# Mutations in a minibinder designed against a Streptomyces pyridoxamine 5'-phosphate oxidase family protein

Sequence of the target, a pyridoxamine 5'-phosphate oxidase family protein from Streptomyces: MFLDNAFRALDRQECLRLLAKVPVGRVVYTRQALPAVLPVNFSLDTDTSVLLCTSPDSDLVRAIDGVVIAFEADEFDADTRSGWSVVVTGRADVVTDPAEHERLSQSGPASWMPLRDAVFVRIESELVTGRELRGTPGLR

Sequence of the starting 90-residue binder: MSAVERAKNAIREMVRDAELLEDPEFRKELLELLKEMSSEEVQAIYNEIKAFVEAVERFPEGPEPPEVVEESIKRLKQILEILKEELESR

Folding the sequences together gives this model.
Amino acid sequence: MFLDNAFRALDRQECLRLLAKVPVGRVVYTRQALPAVLPVNFSLDTDTSVLLCTSPDSDLVRAIDGVVIAFEADEFDADTRSGWSVVVTGRADVVTDPAEHERLSQSGPASWMPLRDAVFVRIESELVTGRELRGTPGLR
Amino acid sequence: MSAVERAKNAIREMVRDAELLEDPEFRKELLELLKEMSSEEVQAIYNEIKAFVEAVERFPEGPEPPEVVEESIKRLKQILEILKEELESR
């Protein structure tokens, strides 16, 4: 059966290692009582929290500060139909400590969108789950 | 600052400012940086930008104004073509 041999659960350390390999993920949150998904550039901090940057005027900031949300990243090879998906669930907080903001401005995530005066958001890696999809050689 | 970091910064400037993207001298500077980079390094930037563009196009609802998003994606696609042409020239 196709589903029986396609998915393997990943442990926390594998998930965190995979997250470090990709630069883009998706925030999943509630906006005006509806689910919303937003692609963002991100990085992992040394404490394994997910860091993202966004505009200070962002509706995202207002919607997620102090709230438990999900963050998802993946990497999929369409030719082999293989890859992985990782979800981080945890509380998101806007970085307000000036020393942390300065550190992240120098070494933190950067966006391909033209941001000015970036705001950083930290998502605690409270729950980390992941799955690996293994492709079958020769399938198209 | 490495050639990879300088190239990424140049690309961000081109996204921010359409006049830089169309400026032959600025494009020449980017191409010279790309030639200092390995094919794997150029491919990594290409893949990063492509993944970002595809994600935004699939989920275009975001915090930035729609016109800013639309212009940024347009410029990033032009930059993807520049990167692709450089990779194909090797």
């Amino acid at each position: 059966m196709f589903l029986d041999n396609a998915f393997r659960a990943l442990d926390r350390q594998e998930c965190l290692r995979l997250l470090a390999k990709v630069p883009v993920g998706r925030v999943v949150y509630t906006r005006q009582a509806l689910p919303a998904v937003l692609p963002v550039n991100f990085s992992l901090d040394t404490d394994t929290s997910v860091l993202l940057c966004t505009s200070p005027d962002s509706d995202l900031v207002r919607a997620i500060d102090g709230v438990v949300i999900a963050f998802e990243a993946d990497e999929f090879d369409a030719d082999t139909r293989s890859g992985w998906s990782v979800v981080v669930t945890g509380r998101a907080d806007v970085v307000t400590d000036p020393a942390e903001h300065e550190r992240l401005s120098q070494s933190g995530p950067a966006s391909w969108m033209p941001l000015r005066d970036a705001v950083f958001v930290r998502i605690e890696s409270e729950l980390v789950t992941g799955r690996e999809l293994r492709g079958t050689p020769g399938l198209r | 600052m490495s050639a990879v970091e300088r190239a990424k910064n140049a690309i961000r400037e081109m996204v921010r400012d359409a006049e830089l993207l169309e400026d032959p001298e600025f494009r020449k500077e980017l191409l010279e940086l790309l030639k200092e980079m390995s094919s794997e390094e150029v491919q990594a930037i290409y893949n990063e930008i492509k993944a970002f563009v595809e994600a935004v196009e699939r989920f275009p609802e975001g915090p930035e104004p729609p016109e800013v998003v639309e212009e940024s994606i347009k410029r990033l696609k032009q930059i993807l073509e520049i990167l692709k042409e450089e990779l194909e020239s090797r």

The site comprised a target loop bearing Trp112, Met113 and Pro114, together with strand and loop residues including Val24, Val37, Leu38 and Pro39. Binder helices 1, 4 and 5 surrounded target Trp112, while the loop after helix 4 lay over target residues 37 to 39.

All structures and outcomes were computed, with no laboratory measurement. Each candidate carried mutations in the binder and was compared with the reference, the best design up to that point.

(1) The combination p.Asn9Asp, p.Met37Leu and p.Ser72Tyr was flagged as probably neutral for predicted affinity. Binder positions 9 and 37 had no stable target contact before or after. In helix 5, Ser72 had touched target Met113, and the larger tyrosine also reached Pro114. This may have been offset elsewhere, as binder Glu61 lost its salt bridge to target Arg31. The starting design remained the reference.

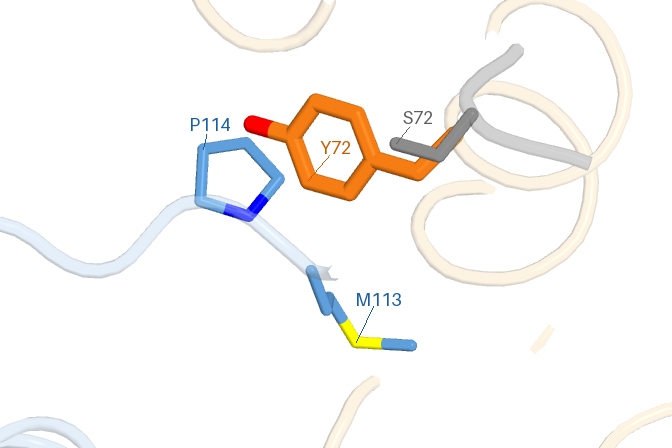
Mutation p.Ser72Tyr beside target Met113 and Pro114, with the old side chain in gray, the new one in orange and target residues in blue. The close-ups each come from a single predicted structure, whose polar contacts are dashed; some don't hold up in repeat predictions, and the text doesn't count them.

(2) For p.Arg16Lys, the predicted effect on the target interaction was negligible. In helix 1, Arg16 had rested against target Pro114, which the shorter lysine only grazed, and binder Val56 lost contact with target Met113. Neither contact appeared essential. The mutation was not retained.

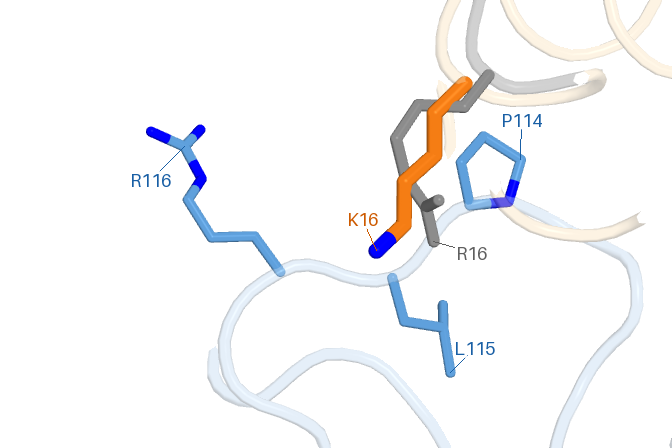
Mutation p.Arg16Lys near target Pro114, Leu115 and Arg116.

(3) The predicted binding outcome for p.Arg12Glu, relative to the reference, was a loss. Arg12 in helix 1 had lain against target Trp112. Arginine suits an indole ring through its long chain and positive charge, whereas glutamate is shorter and negative. This explanation remained an inference, because the candidate could not be placed reliably on the target. It was discarded.

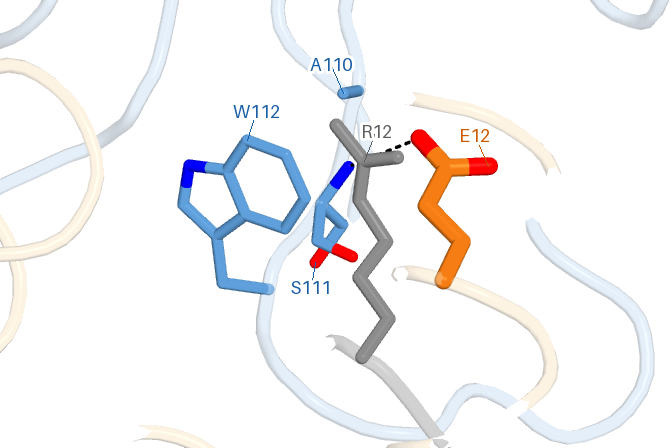
Mutation p.Arg12Glu near target Ala110, Ser111 and Trp112.

(4) Our calculations indicated that p.Lys8Met was roughly neutral toward complex formation. Lys8, one turn from Arg12, had also contacted target Trp112. Methionine offers a similarly long chain without the charge and might fill the same role, but the modelled placement was too uncertain to confirm this. The reference was unchanged.

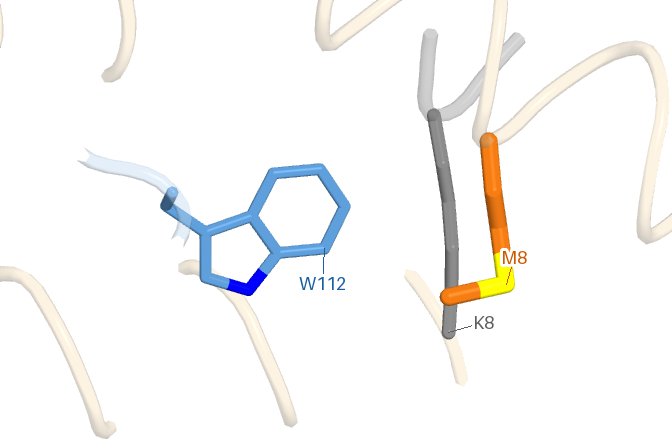
Mutation p.Lys8Met beside target Trp112.

(5) With p.Arg16Gln, the binder was predicted to bind about as before. Glutamine preserved the contact that arginine had made with target Pro114. Together with the lysine result, this suggested that position 16 needed neither arginine nor a positive charge. The mutation was not carried forward.

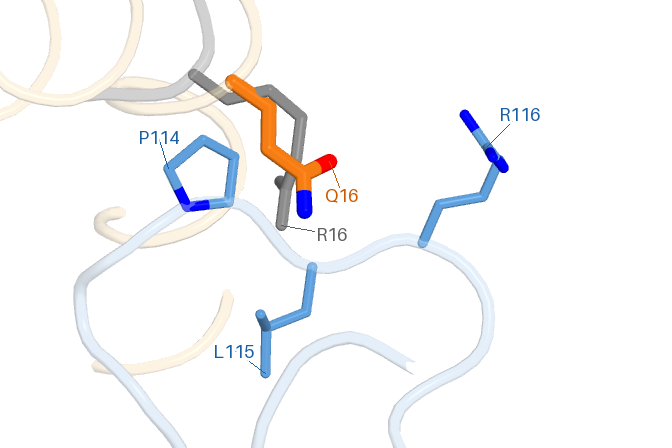
Mutation p.Arg16Gln near target Pro114, Leu115 and Arg116.

(6) The combination p.Arg16Lys, p.Ala51Met and p.Ser72Ala was flagged for a large predicted affinity gain. In helix 4, Ala51 had made no lasting contact, but methionine reached target Val24. Ala72 kept the serine's contact with target Met113 and added Pro114, which Lys16 also touched. Since p.Arg16Lys alone had been neutral, better nonpolar packing at 51, 72 or both was a plausible cause, although neither was tested separately. This candidate became the reference.

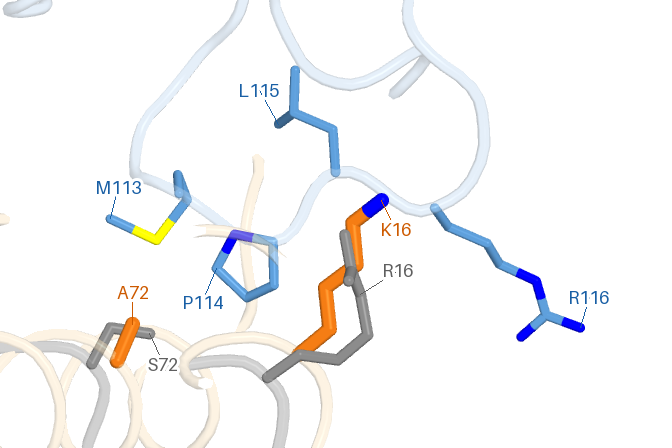
Mutations p.Ser72Ala and p.Arg16Lys near target Met113, Pro114, Leu115 and Arg116.

(7) For p.Glu48Leu, p.Ile49Asn and p.Glu61Asn together, the predicted effect was a severe impairment. In helix 4, Glu48 had touched target Pro23 and hydrogen-bonded to Trp112, which Ile49 also contacted. Loop residue Glu61 had paired with target Arg31. Leucine cannot form that side-chain hydrogen bond, and asparagine would put a polar group beside the indole. No dependable complex emerged to distinguish these causes, and the candidate was dropped.

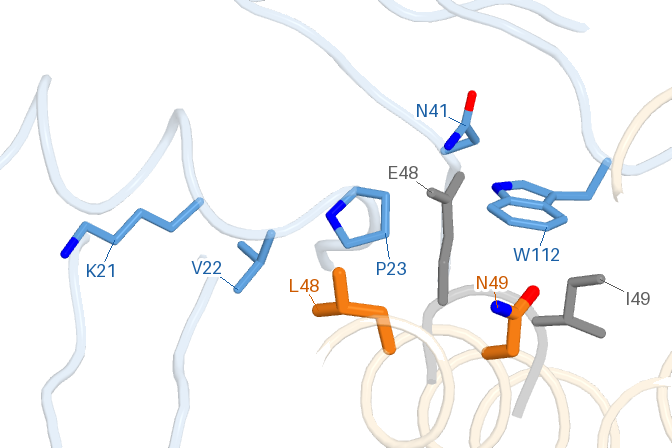
Mutations p.Glu48Leu and p.Ile49Asn near target Pro23, Asn41 and Trp112.

(8) Against the reference, the computed binding outcome for p.Gly62His was a loss. Gly62, in the loop after helix 4, had only brushed target Leu38, whereas histidine contacted both Leu38 and Met113. The added contacts did not explain the result. Possibly the loop required a backbone conformation that glycine adopts more easily. Glycine was kept.

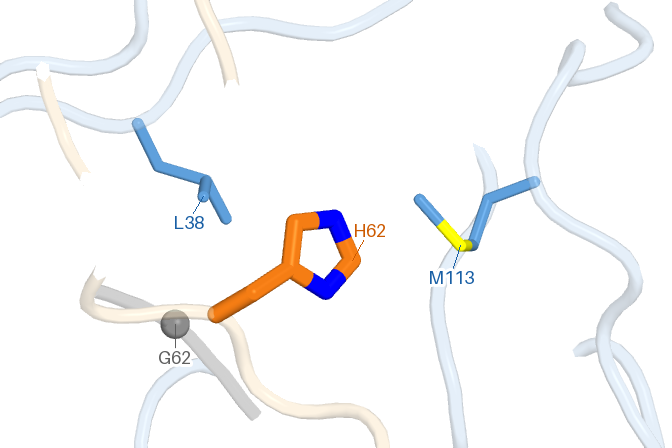
Mutation p.Gly62His with target Leu38 and Met113.

(9) Our calculations indicated that p.Ile11Met strongly favored complex formation. Both residues contacted target Trp112 from helix 1, but methionine is unbranched and flexible, and its sulfur interacts well with aromatic rings, so it may have fitted the indole better. Binder Phe59 also gained a contact with target Arg26. This candidate became the reference.

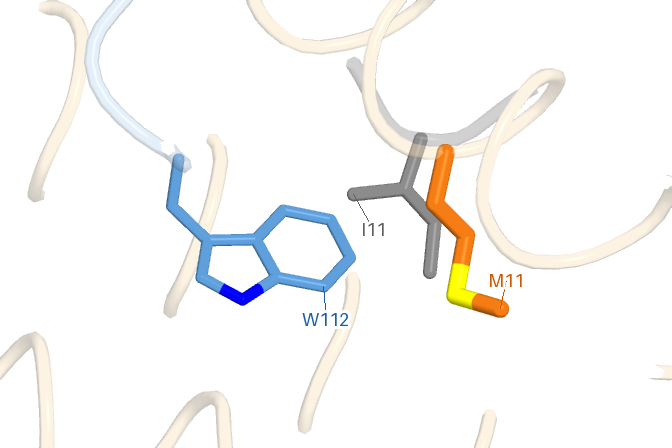
Mutation p.Ile11Met beside target Trp112.

(10) With p.Pro63Asp, the binder was predicted to bind far less readily. Loop residue Pro63 had rested on target Leu38, Ser55 and Asp57. Aspartate instead hydrogen-bonded to target Ser58 and the backbone of Asp59 and Leu60, but lay close to the negative charge of that same Asp59. Binder Phe59 also left target Arg26. Repulsion, lost packing and a looser loop probably outweighed the new bonds. Proline was kept.

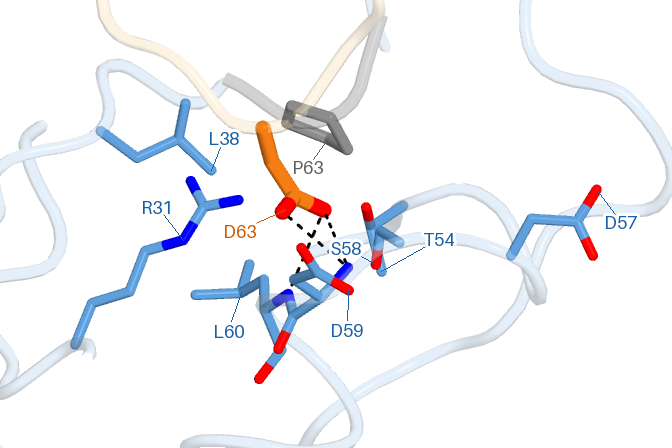
Mutation p.Pro63Asp near target Leu38, Asp57, Ser58, Asp59 and Leu60.

(11) The combination p.Lys16Leu, p.Glu48Lys and p.Glu61Asn was flagged for a large predicted affinity loss. Binder Lys16 had contacted target Pro114, and Glu61 now only skimmed target Val37 and Leu38. Charge reversal at 48, which removed the hydrogen-bond acceptor for target Trp112, seemed the likeliest cause. It was not isolated, however, and the new contacts could not be modelled with confidence. The reference stood.

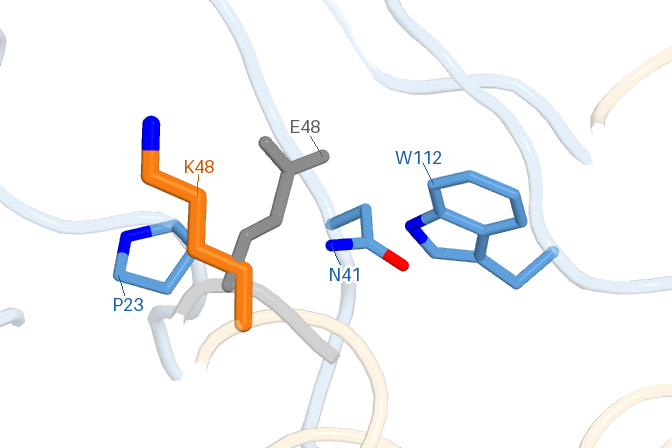
Mutation p.Glu48Lys near target Pro23, Asn41 and Trp112.

(12) For p.Val56Ile, p.Glu64Thr and p.Leu76Trp together, the predicted effect was a major impairment. Val56 in helix 4 had been marginal to target Pro39. Loop residue Glu64 had hydrogen-bonded to target Ser55 and touched Met113, and Leu76 in helix 5 had contacted target Trp112. Threonine may have been too short and tryptophan too bulky, but the binder's position was too uncertain to tell. None was retained.

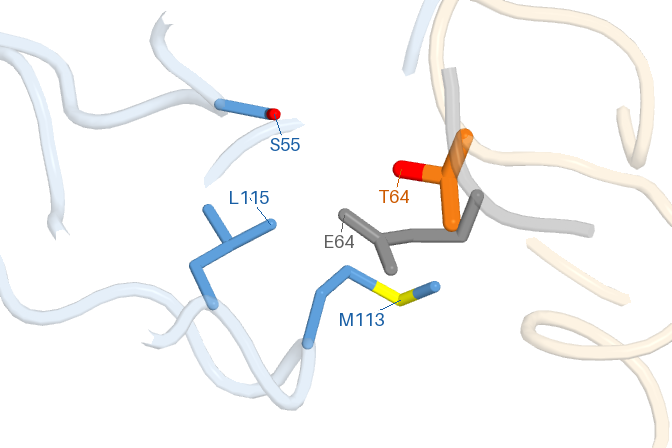
Mutation p.Glu64Thr near target Ser55, Met113 and Leu115.

(13) The predicted binding outcome for p.Arg12Glu, p.Met51Ser and p.Glu61Gln was a large loss against the reference. Glu12 kept the arginine's contacts with target Ala110 and Trp112 and added a hydrogen bond to the Ser111 backbone. Ser51 retained target Val24 but lost Val22, while position 61 remained peripheral. Binder Lys8 left target Trp112, and binder Phe59 left target Arg26 and Val37. Reduced packing probably contributed, as may p.Arg12Glu, which had been unfavorable alone. The candidate was discarded.

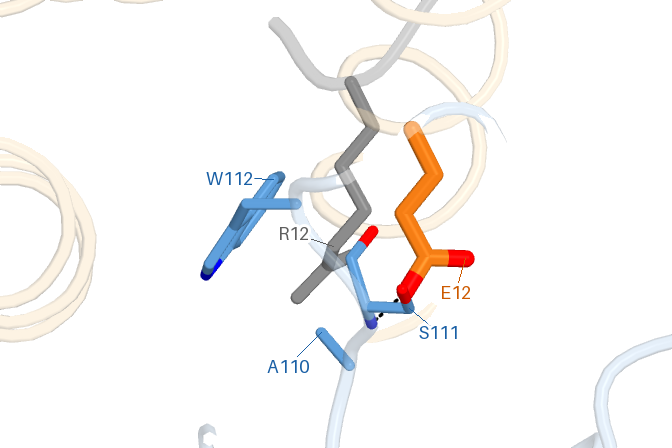
Mutation p.Arg12Glu with target Ala110, Ser111 and Trp112.

(14) Our calculations indicated that p.Met51Asn, p.Phe59Asp and p.Glu64Leu together strongly disfavored complex formation. Asn51 lost the methionine's contacts with target Val22 and Val24. In the binder loop, Phe59 had covered target Arg26, Val37 and Pro39, but aspartate merely grazed the last two. Leu64 kept target Met113 but lost the hydrogen bond to Ser55. Each replacement seemed poorly matched to its surroundings, and their shares could not be separated. The reference was unchanged.

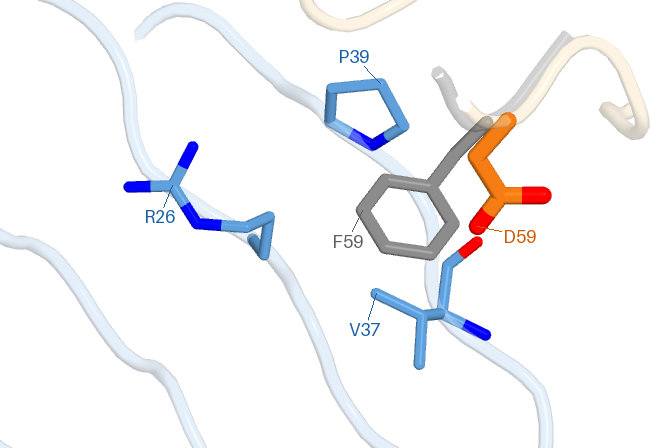
Mutation p.Phe59Asp near target Arg26, Val37 and Pro39.

(15) With p.Arg12Tyr, p.Glu48Gln and p.Glu64Asp, the binder was expected to bind much less readily. It shifted on the target. Tyr12 kept target Trp112 but lost Ala110, and Gln48 lost its hydrogen bond to Trp112 and nearly all contact. The shorter Asp64 hydrogen-bonded to target Thr54 and the Ser55 backbone but left Met113. Binder Lys8 also lost target Trp112, suggesting a generally looser hold on that residue. None was carried forward.

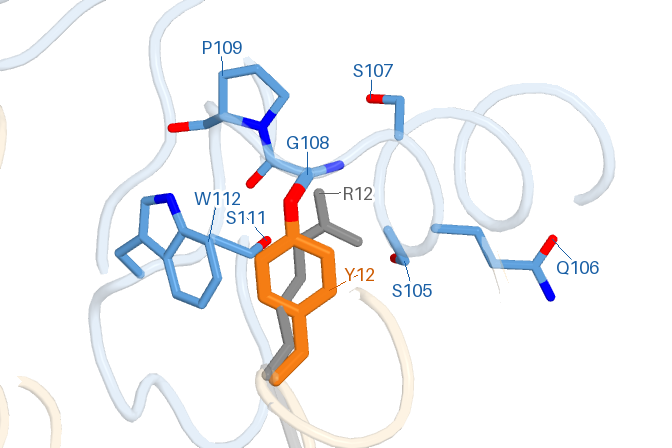
Mutation p.Arg12Tyr near target Pro109, Ser111 and Trp112, with the old binder superimposed on the new pose.

(16) The combination p.Ile49Trp, p.Met51Phe and p.Phe59Met was flagged for a steep fall in predicted affinity. The original residues had contacted target Trp112, Val22 and Val24, and the Arg26, Val37 and Pro39 patch, respectively. All replacements were hydrophobic, so shape was the likelier problem: two bulky rings entered helix 4 and a flat ring left the loop. No reliable placement was available to check this, and the candidate was dropped.

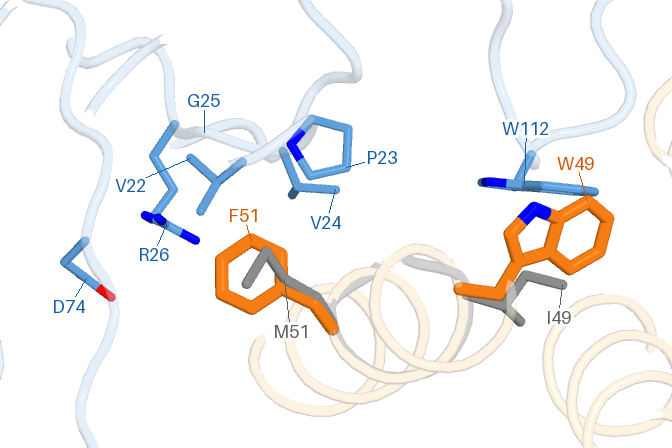
Mutations p.Met51Phe and p.Ile49Trp near target Val22, Val24 and Trp112, with the variant superimposed on the earlier design's pose.

(17) For p.Phe52Leu, p.Val68Ala and p.Ala72Glu together, the predicted effect was a large impairment. Phe52 in helix 4 had spanned target Val24, Asn41, Trp112 and Met113, a surface that leucine would probably cover less fully. In helix 5, Val68 had lightly touched target Met113 and Pro114, while Ala72 sat directly against them, where glutamate would add a charge. The modelled complex was too uncertain to assign a cause. The reference stood.

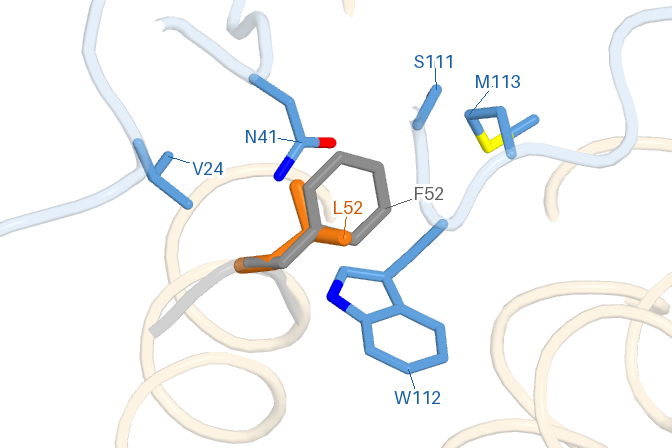
Mutation p.Phe52Leu near target Val24, Asn41, Trp112 and Met113, with the variant superimposed on the earlier design's pose.

The best design was candidate 9, carrying p.Ile11Met, p.Arg16Lys, p.Ala51Met and p.Ser72Ala. Its interface was modelled with confidence, and its predicted binding was far better than that of the starting design.

Final sequence: MSAVERAKNAMREMVKDAELLEDPEFRKELLELLKEMSSEEVQAIYNEIKMFVEAVERFPEGPEPPEVVEEAIKRLKQILEILKEELESR

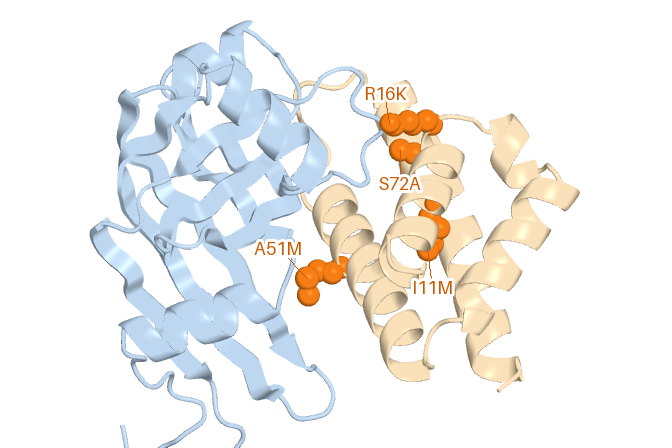
The final complex, with the target in pale blue, the binder in pale orange and side chains that differ from the start as orange spheres.

Overall, the predictions favored a close enclosure of target Trp112: flexible Met11, positive Arg12, hydrophobic Ile49 and Leu76, aromatic Phe52, the long chain of Lys8, and Glu48 as a hydrogen-bond acceptor. On the neighboring surfaces they favored binder Met51 against target Val22 and Val24, small nonpolar Ala72 against target Met113 and Pro114, and aromatic Phe59 over target Arg26, Val37 and Pro39. The preferred binder loop kept Gly62, Pro63 and a Glu64 long enough to reach both target Ser55 and Met113. Binder position 16 tolerated arginine, lysine or glutamine.

Single mutations argued against glutamate at binder position 12, histidine at 62 and aspartate at 63, near the target's acidic loop. With less certainty, combined mutations argued against replacing Glu48 or Phe52, placing short polar residues at 51 or 59, and adding bulky rings at 49, 51 or 76. The predictions favored well-fitted nonpolar packing, and extra hydrogen bonds did not compensate where that packing was lost.